Editing a minibinder against a PaaI family thioesterase

The target is a PaaI family thioesterase from Bacillota.

Target sequence: MPNIEKLKQFFAKDLFALSLGIEIVDIKEHQATCELILKETHYNAGGSVQGGVLFTLGDFAFAVASNSAGFLTVSLNNTISYFSPPKGNKLTATATRLNSTKRTCIYEVSLLDTYDTLVAKMTVTGYIKDIPLDVV

Starting minibinder sequence: SVNMSTEEKAAKLARYEAVKSGRAKLSEEEREEAEEFYKELHPLFSKGESTELEDDLLYVLRDILF

Computed backbone of the complex, before any changes:
Amino acid sequence: MPNIEKLKQFFAKDLFALSLGIEIVDIKEHQATCELILKETHYNAGGSVQGGVLFTLGDFAFAVASNSAGFLTVSLNNTISYFSPPKGNKLTATATRLNSTKRTCIYEVSLLDTYDTLVAKMTVTGYIKDIPLDVV
Amino acid sequence: SVNMSTEEKAAKLARYEAVKSGRAKLSEEEREEAEEFYKELHPLFSKGESTELEDDLLYVLRDILF
């Protein structure tokens, strides 16, 4: 069972994610959920939510889920598809493990807006290093 | 190191491999035991003090629990 308090402490050092306001909401077997409350700095000049905000939220959810086992895990490939503009002021990313081997993992990330509309989806391939993390 | 004999650890590995492959499920009590076992194995791995069998246990438990 993942240790959410140790993971929050570890990821508090991710100043980029912190600067966006990304928070860890829930962690369970093979899954992590993160959220972000949209603010003015997340929008481009045309009034649209920046795609990079969605990407970073989803990548962070992957990082939380994949590193929860106490092995440093990094992404090798990220693919994101944007389906529709988010509505409301809350984004939620849920990263779910599809498969893993000794050295690799594959996650799917669903990104929802305030009304639970799927606004984007990611597929992430990760590499699992034999470098322990103090999060177990 | 953990208190189990090599034979007991090998039996646990076979049990956990069956769980990983969907041939078995852990009871609530077995899951709690597995979680504590992972917490014992992880620091041994981190210190370079784990055996090959203990590493195998750590990896299969990683797949089950995380």

All structures and outcomes described here come from computer predictions, and none was measured.

The first trial made the edit S5T in a loop near the binder's N-terminus, where Ser5 had no lasting contact with the target. Binding after S5T was predicted to be weaker. Thr5 did not engage the target either, so the contacts offered no explanation. The starting design remained the parent sequence, the best design so far and the base for the next trial.

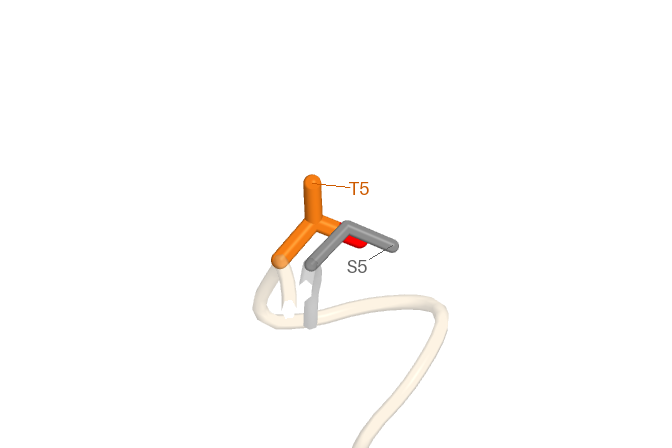
The S5T edit, with the old side chain in gray and the new one in orange; target residues, blue in these close-ups, are too distant to appear here. Only one of the repeated predictions is pictured each time, with dashes for its possible hydrogen bonds; the discussion ignores those that don't recur across predictions.

The second trial combined E35Y/F45V/R62Y/F66Y. On the binder's second helix, Glu35 lay against target Met1 and hydrogen-bonded to its backbone, while Phe45 rested on target Phe71 and Asp130. Arg62, on the third helix, touched target Ala69, Phe71 and Ile128 and hydrogen-bonded to the backbone of Lys102. The terminal Phe66 sat among target Met1, Pro2, Ser68 and Ala69, with backbone hydrogen bonds to His30. Taking on all four edits brought a large loss of predicted binding, and the variant was dropped. No reliable complex emerged, and with so much changed at once, no single edit could be blamed.

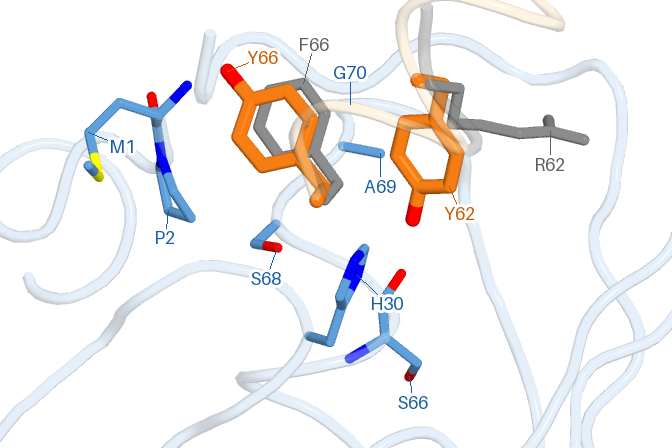
F66Y and R62Y, overlaid on the parent's pose near target Met1, Pro2, His30, Ser68, Ala69 and Gly70.

Next came R31V/Y59F/R62K/L65P. Binder Arg31 formed a salt bridge with target Glu29, Tyr59 leaned on target Phe71 and Lys102, and Arg62 lay across target Ala69, Phe71 and Ile128. Binder Leu65 only grazed target Met1, Pro2 and Glu29. Set against the parent sequence, this variant was far inferior in modelled binding and was discarded. Its placement on the target was uncertain. Losing the salt bridge, replacing Arg62 and putting a proline into a helix could each have contributed.

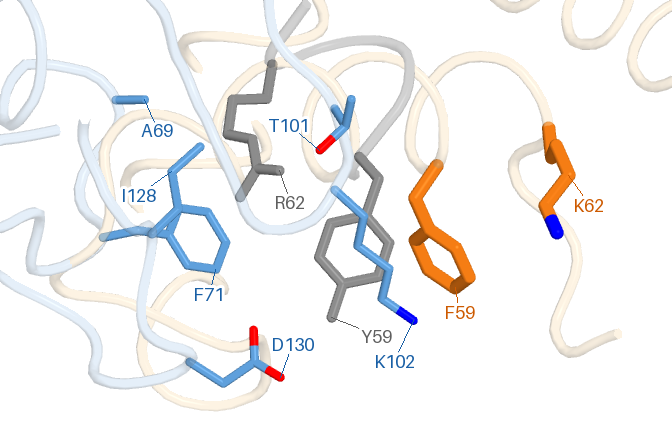
R62K and Y59F, overlaid on the parent's pose beside target Ala69, Phe71, Lys102, Ile128 and Asp130.

The fourth trial tested D55R on the binder's third helix, where Asp55 made no persistent target contact. With D55R in place, the binder was expected to bind better. Arg55 formed a salt bridge with target Asp130, and binder Phe45 gained a contact with target Pro132. A likely reason was that a long, positive side chain could reach an acid that the short, negative aspartate would, if anything, repel. This variant became the parent sequence.

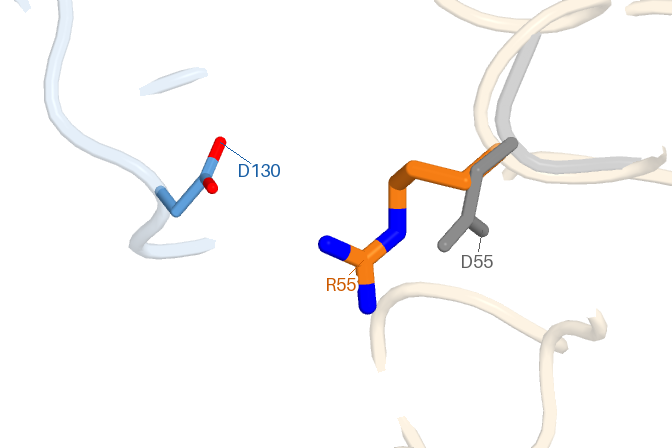
The D55R edit beside target Asp130.

The fifth trial bundled M4Y/T6E/K25E/F45R. Binder Met4, Thr6 and Lys25 had no regular contact with the target, whereas Phe45 covered target Phe71, Asp130 and Pro132. Predicted binding after these edits was much weaker, and the parent sequence stayed. The variant found no dependable binding position. F45R was the natural suspect, since it put a charge where a ring had met largely nonpolar partners, but the other edits might have affected the binder's fold.

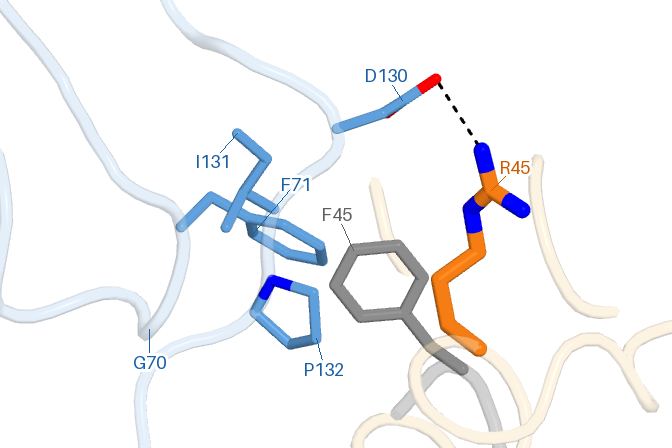
The F45R edit near target Gly70, Phe71, Asp130, Ile131 and Pro132.

The sixth trial changed only the binder's last residue, with F66L. In the parent sequence, Phe66 nestled against target Pro2, Ser68 and Ala69, and its backbone hydrogen-bonded to His30. The computed result of adopting leucine was a severe loss of binding, so the edit was left behind. There was no trustworthy complex to inspect. Because leucine is also hydrophobic, the result suggested that this site needs the size or flat shape of an aromatic ring.

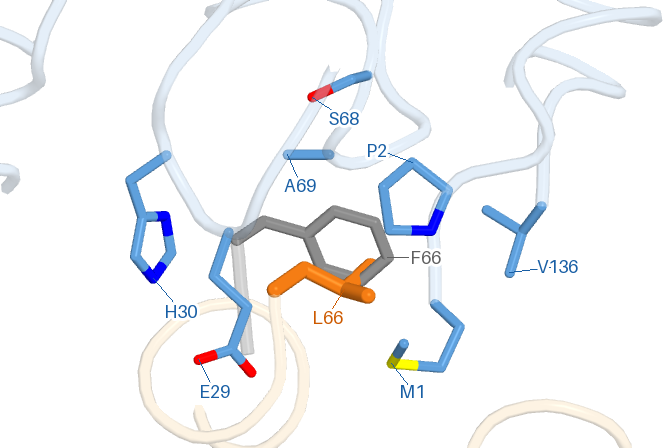
The F66L edit among target Met1, Pro2, Glu29, His30, Ser68 and Ala69.

The seventh trial made R62W. Binder Arg62 had been combining nonpolar contact with target Ala69, Phe71 and Ile128 with a hydrogen bond to the Lys102 backbone. Compared with the parent sequence, the variant's predicted binding was far inferior, and arginine stayed. The tryptophan version could not be placed with confidence. Arginine offers a slender, flexible stem and a polar tip, and a broad, rigid ring probably could not do both jobs in the same space.

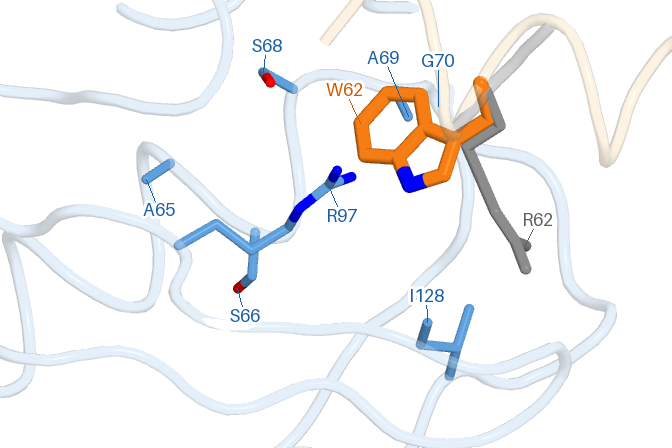
R62W, overlaid on the parent's pose near target Ala65, Ser68, Ala69, Gly70, Arg97 and Ile128.

The eighth trial tried E35I on the second helix, where binder Glu35 by then simply rested against target Met1. Carrying isoleucine, the binder was expected to bind about as well as before. Ile35 touched the same methionine and added nothing, which suggested that the acidic group was dispensable and that hydrophobicity alone brought no benefit. The parent sequence was unchanged.

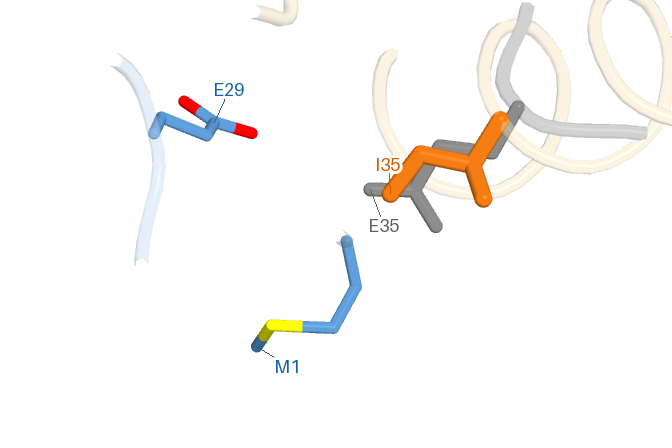
The E35I edit beside target Met1 and Glu29.

The ninth trial, F45Y, added a hydroxyl to the binder ring that lay on target Phe71, Asp130 and Pro132. Binding after F45Y was computed to be weaker, and phenylalanine was retained. Tyr45 kept Phe71 and Asp130 and hydrogen-bonded to the latter, but lost Pro132. Binder His42 picked up target Phe71, while binder Arg55 lost its salt bridge to Asp130 and Tyr59 lost both its Phe71 contact and a hydrogen bond to Asp130. The hydroxyl may have competed with its neighbors for that aspartate, so that the new bond cost more than it gave.

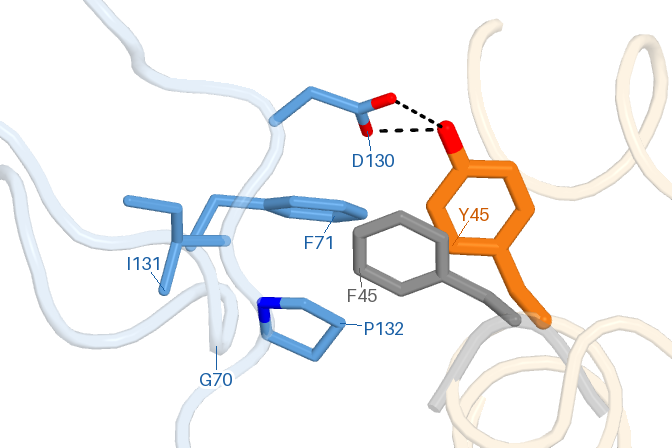
The F45Y edit near target Gly70, Phe71, Asp130, Ile131 and Pro132.

The tenth trial lengthened an acid on the third helix with D63E. Binder Asp63 had a salt bridge and a backbone hydrogen bond with target Arg97, plus a hydrogen bond to Ser100. Taking on glutamate produced essentially no change in predicted binding, and the edit was not carried forward. Glu63 kept the backbone bond and touched target Thr101, but its side chain no longer bonded to Arg97 or Ser100. The bridge from binder Arg55 to target Asp130 also went. These polar links apparently mattered less than the drawings of salt bridges might suggest, perhaps because water can substitute for them.

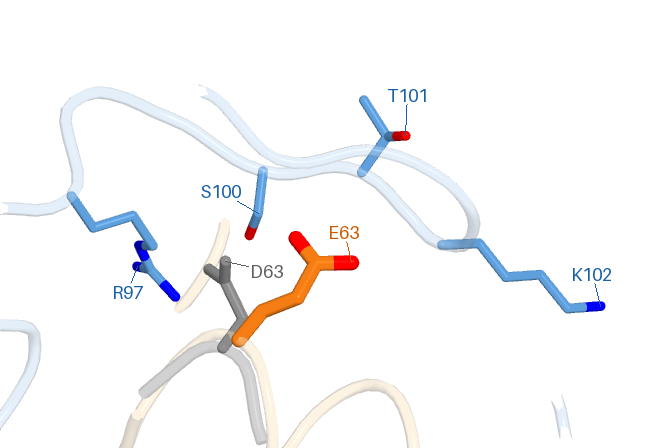
The D63E edit beside target Arg97, Ser100, Thr101 and Lys102.

The eleventh trial, F45M, put a flexible chain in place of the binder ring spanning target Phe71, Asp130 and Pro132. Measured only by prediction against the parent sequence, its binding was far inferior, and it was set aside. Met45 held on to Phe71 alone. Elsewhere, binder Tyr38 lost target Val136, Tyr59 lost Phe71, and Arg55 lost Asp130. New contacts from binder His42 to target Phe71 and Pro132, and from Arg62 to the Thr101 backbone, did not compensate. Together with F45Y, this suggested that a rigid ring without a polar group fits best here and helps position its neighbors.

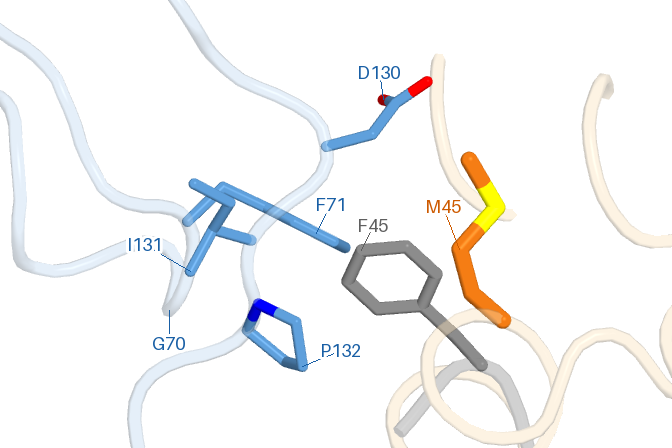
The F45M edit near target Gly70, Phe71, Asp130, Ile131 and Pro132.

The twelfth trial applied E35Y by itself, at the binder position where glutamate touched only target Met1. With tyrosine in place, the binder was predicted to bind better, and this became the parent sequence. Tyr35 lay against target Met1, Pro2 and Glu29 and hydrogen-bonded to Glu29. Nearby, binder Arg31 settled against Glu29, Tyr38 against target Ala69, and Lys39 against target Val136, although the Arg55 salt bridge was lost. Tyrosine probably achieved what isoleucine had not by offering a broader surface and a hydrogen-bond donor for the target's acid.

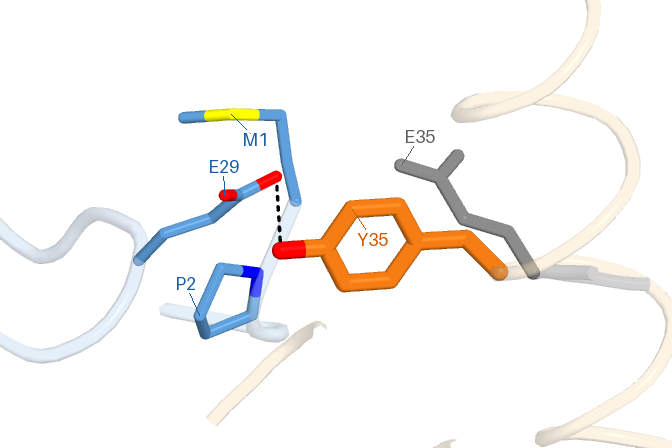
The E35Y edit beside target Met1, Pro2 and Glu29.

The thirteenth trial repeated S5T on the new parent sequence, in which binder Ser5 still had no stable target contact. Modelled binding after the edit was about the same, and serine stayed. Thr5 again made no contact, and nothing at the interface explained why the same edit had fared worse before.

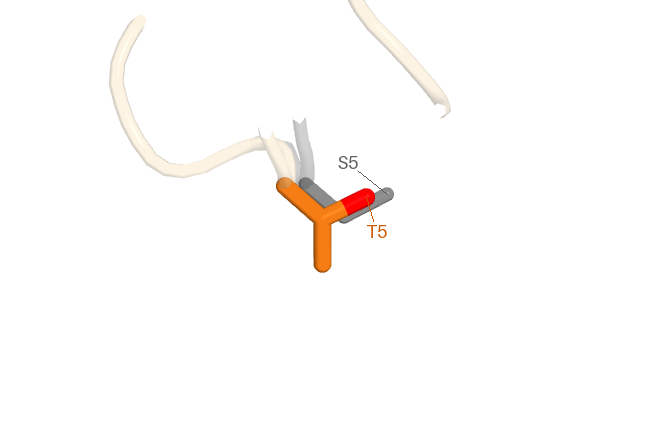
The S5T edit, with no target residue near enough to be drawn.

The fourteenth trial joined Y38F/K39L/D63E/I64F. Binder Tyr38 touched target Ala69 and Val136 and hydrogen-bonded to the Ala69 backbone, while Lys39 also touched Val136. Binder Asp63 bonded to target Arg97 and Ser100, and the backbone of Ile64 bonded to target His30. Adopting this set led to a large predicted loss of binding, and it was abandoned. No convincing bound arrangement was found. D63E had been neutral alone in an earlier parent, so suspicion fell on the missing Tyr38 hydroxyl, the leucine or the bulkier Phe64, though the trial could not separate them.

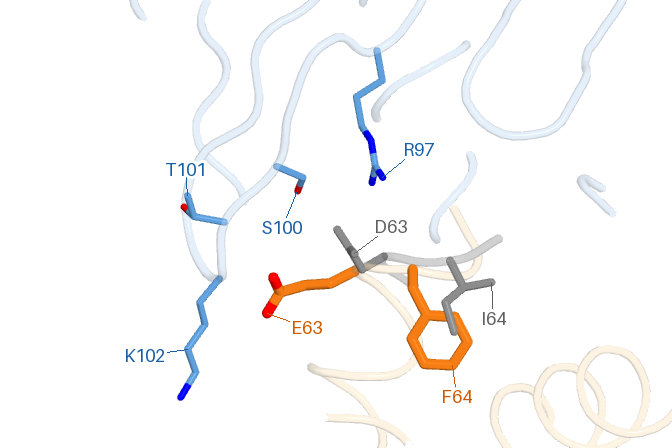
D63E and I64F near target Arg97, Ser100, Thr101 and Lys102.

The fifteenth trial, R62A, trimmed the binder side chain that crossed target Ala69, Phe71 and Ile128 and bonded to the Lys102 backbone. Next to the parent sequence, the variant was far inferior in computed binding, so Arg62 remained. The complex again could not be modelled reliably. With both a small and a bulky replacement faring badly alone, the site appeared to need arginine's particular mix of reach, shape and hydrogen bonding.

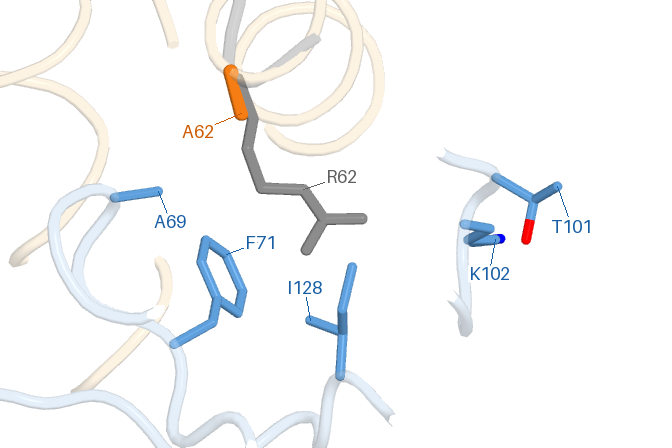
R62A, overlaid on the parent's pose beside target Ala69, Phe71, Thr101, Lys102 and Ile128.

The sixteenth trial combined S5T/A10Q/T51S/F66Y. Binder Ser5, Ala10 and Thr51 had no sustained target contacts, while Phe66 sat against target Pro2, Ser68 and Ala69 with a backbone hydrogen bond to His30. With these edits in place, the binder was expected to bind better, and all four were kept. Thr5, Gln10 and Ser51 did not engage the target. Tyr66 preserved the ring's packing and lost the His30 bond, while the backbone of binder Asp63 gained one to His30. The result fitted a preference for an aromatic residue at the binder's end, but the contacts did not clearly explain the gain, and no single edit could be credited.

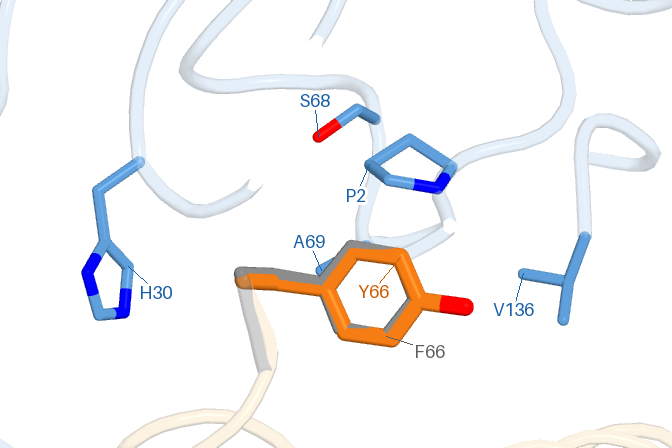
The F66Y edit beside target Pro2, His30, Ser68, Ala69 and Val136.

That variant was the best design overall. It carried S5T/A10Q/E35Y/T51S/D55R/F66Y, had a confidently modelled interface, and was predicted to bind far better than the starting design.

Final minibinder sequence: SVNMTTEEKQAKLARYEAVKSGRAKLSEEEREEAYEFYKELHPLFSKGESSELERDLLYVLRDILY

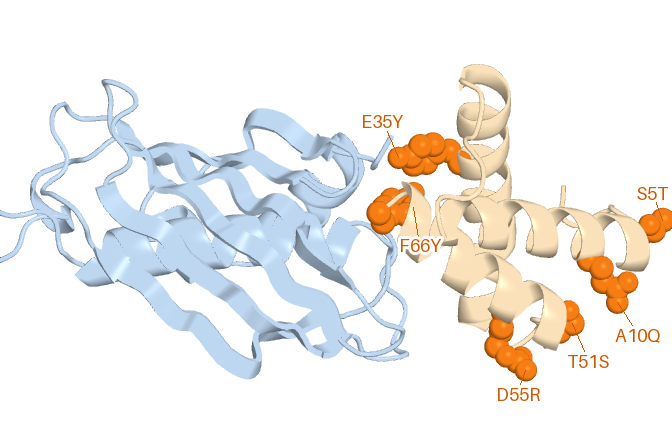
The whole final complex, with the target in pale blue, the binder in pale orange and the side chains that differ from the start as orange spheres.

The predictions favored a binder that covers the target's Ala69 to Phe71 loop and its surroundings with its second and third helices. Three binder positions stood out as sensitive: arginine at 62, lying across target Ala69, Phe71 and Ile128; phenylalanine at 45, against target Phe71, Asp130 and Pro132; and an aromatic ring at 66, against target Pro2, Ser68 and Ala69. Binder Arg31, Tyr38, His42, Leu58 and Tyr59 also lined the interface, but were never tested alone.

Predicted gains came from tyrosine at binder position 35, reaching target Met1, Pro2 and Glu29, and from arginine in place of aspartate at 55, although its salt bridge to target Asp130 did not persist. Binder position 63 tolerated either acid. The predictions argued against tryptophan or alanine at 62, tyrosine or methionine at 45, and leucine at 66, and every variant that changed several contacting residues at once fared far worse.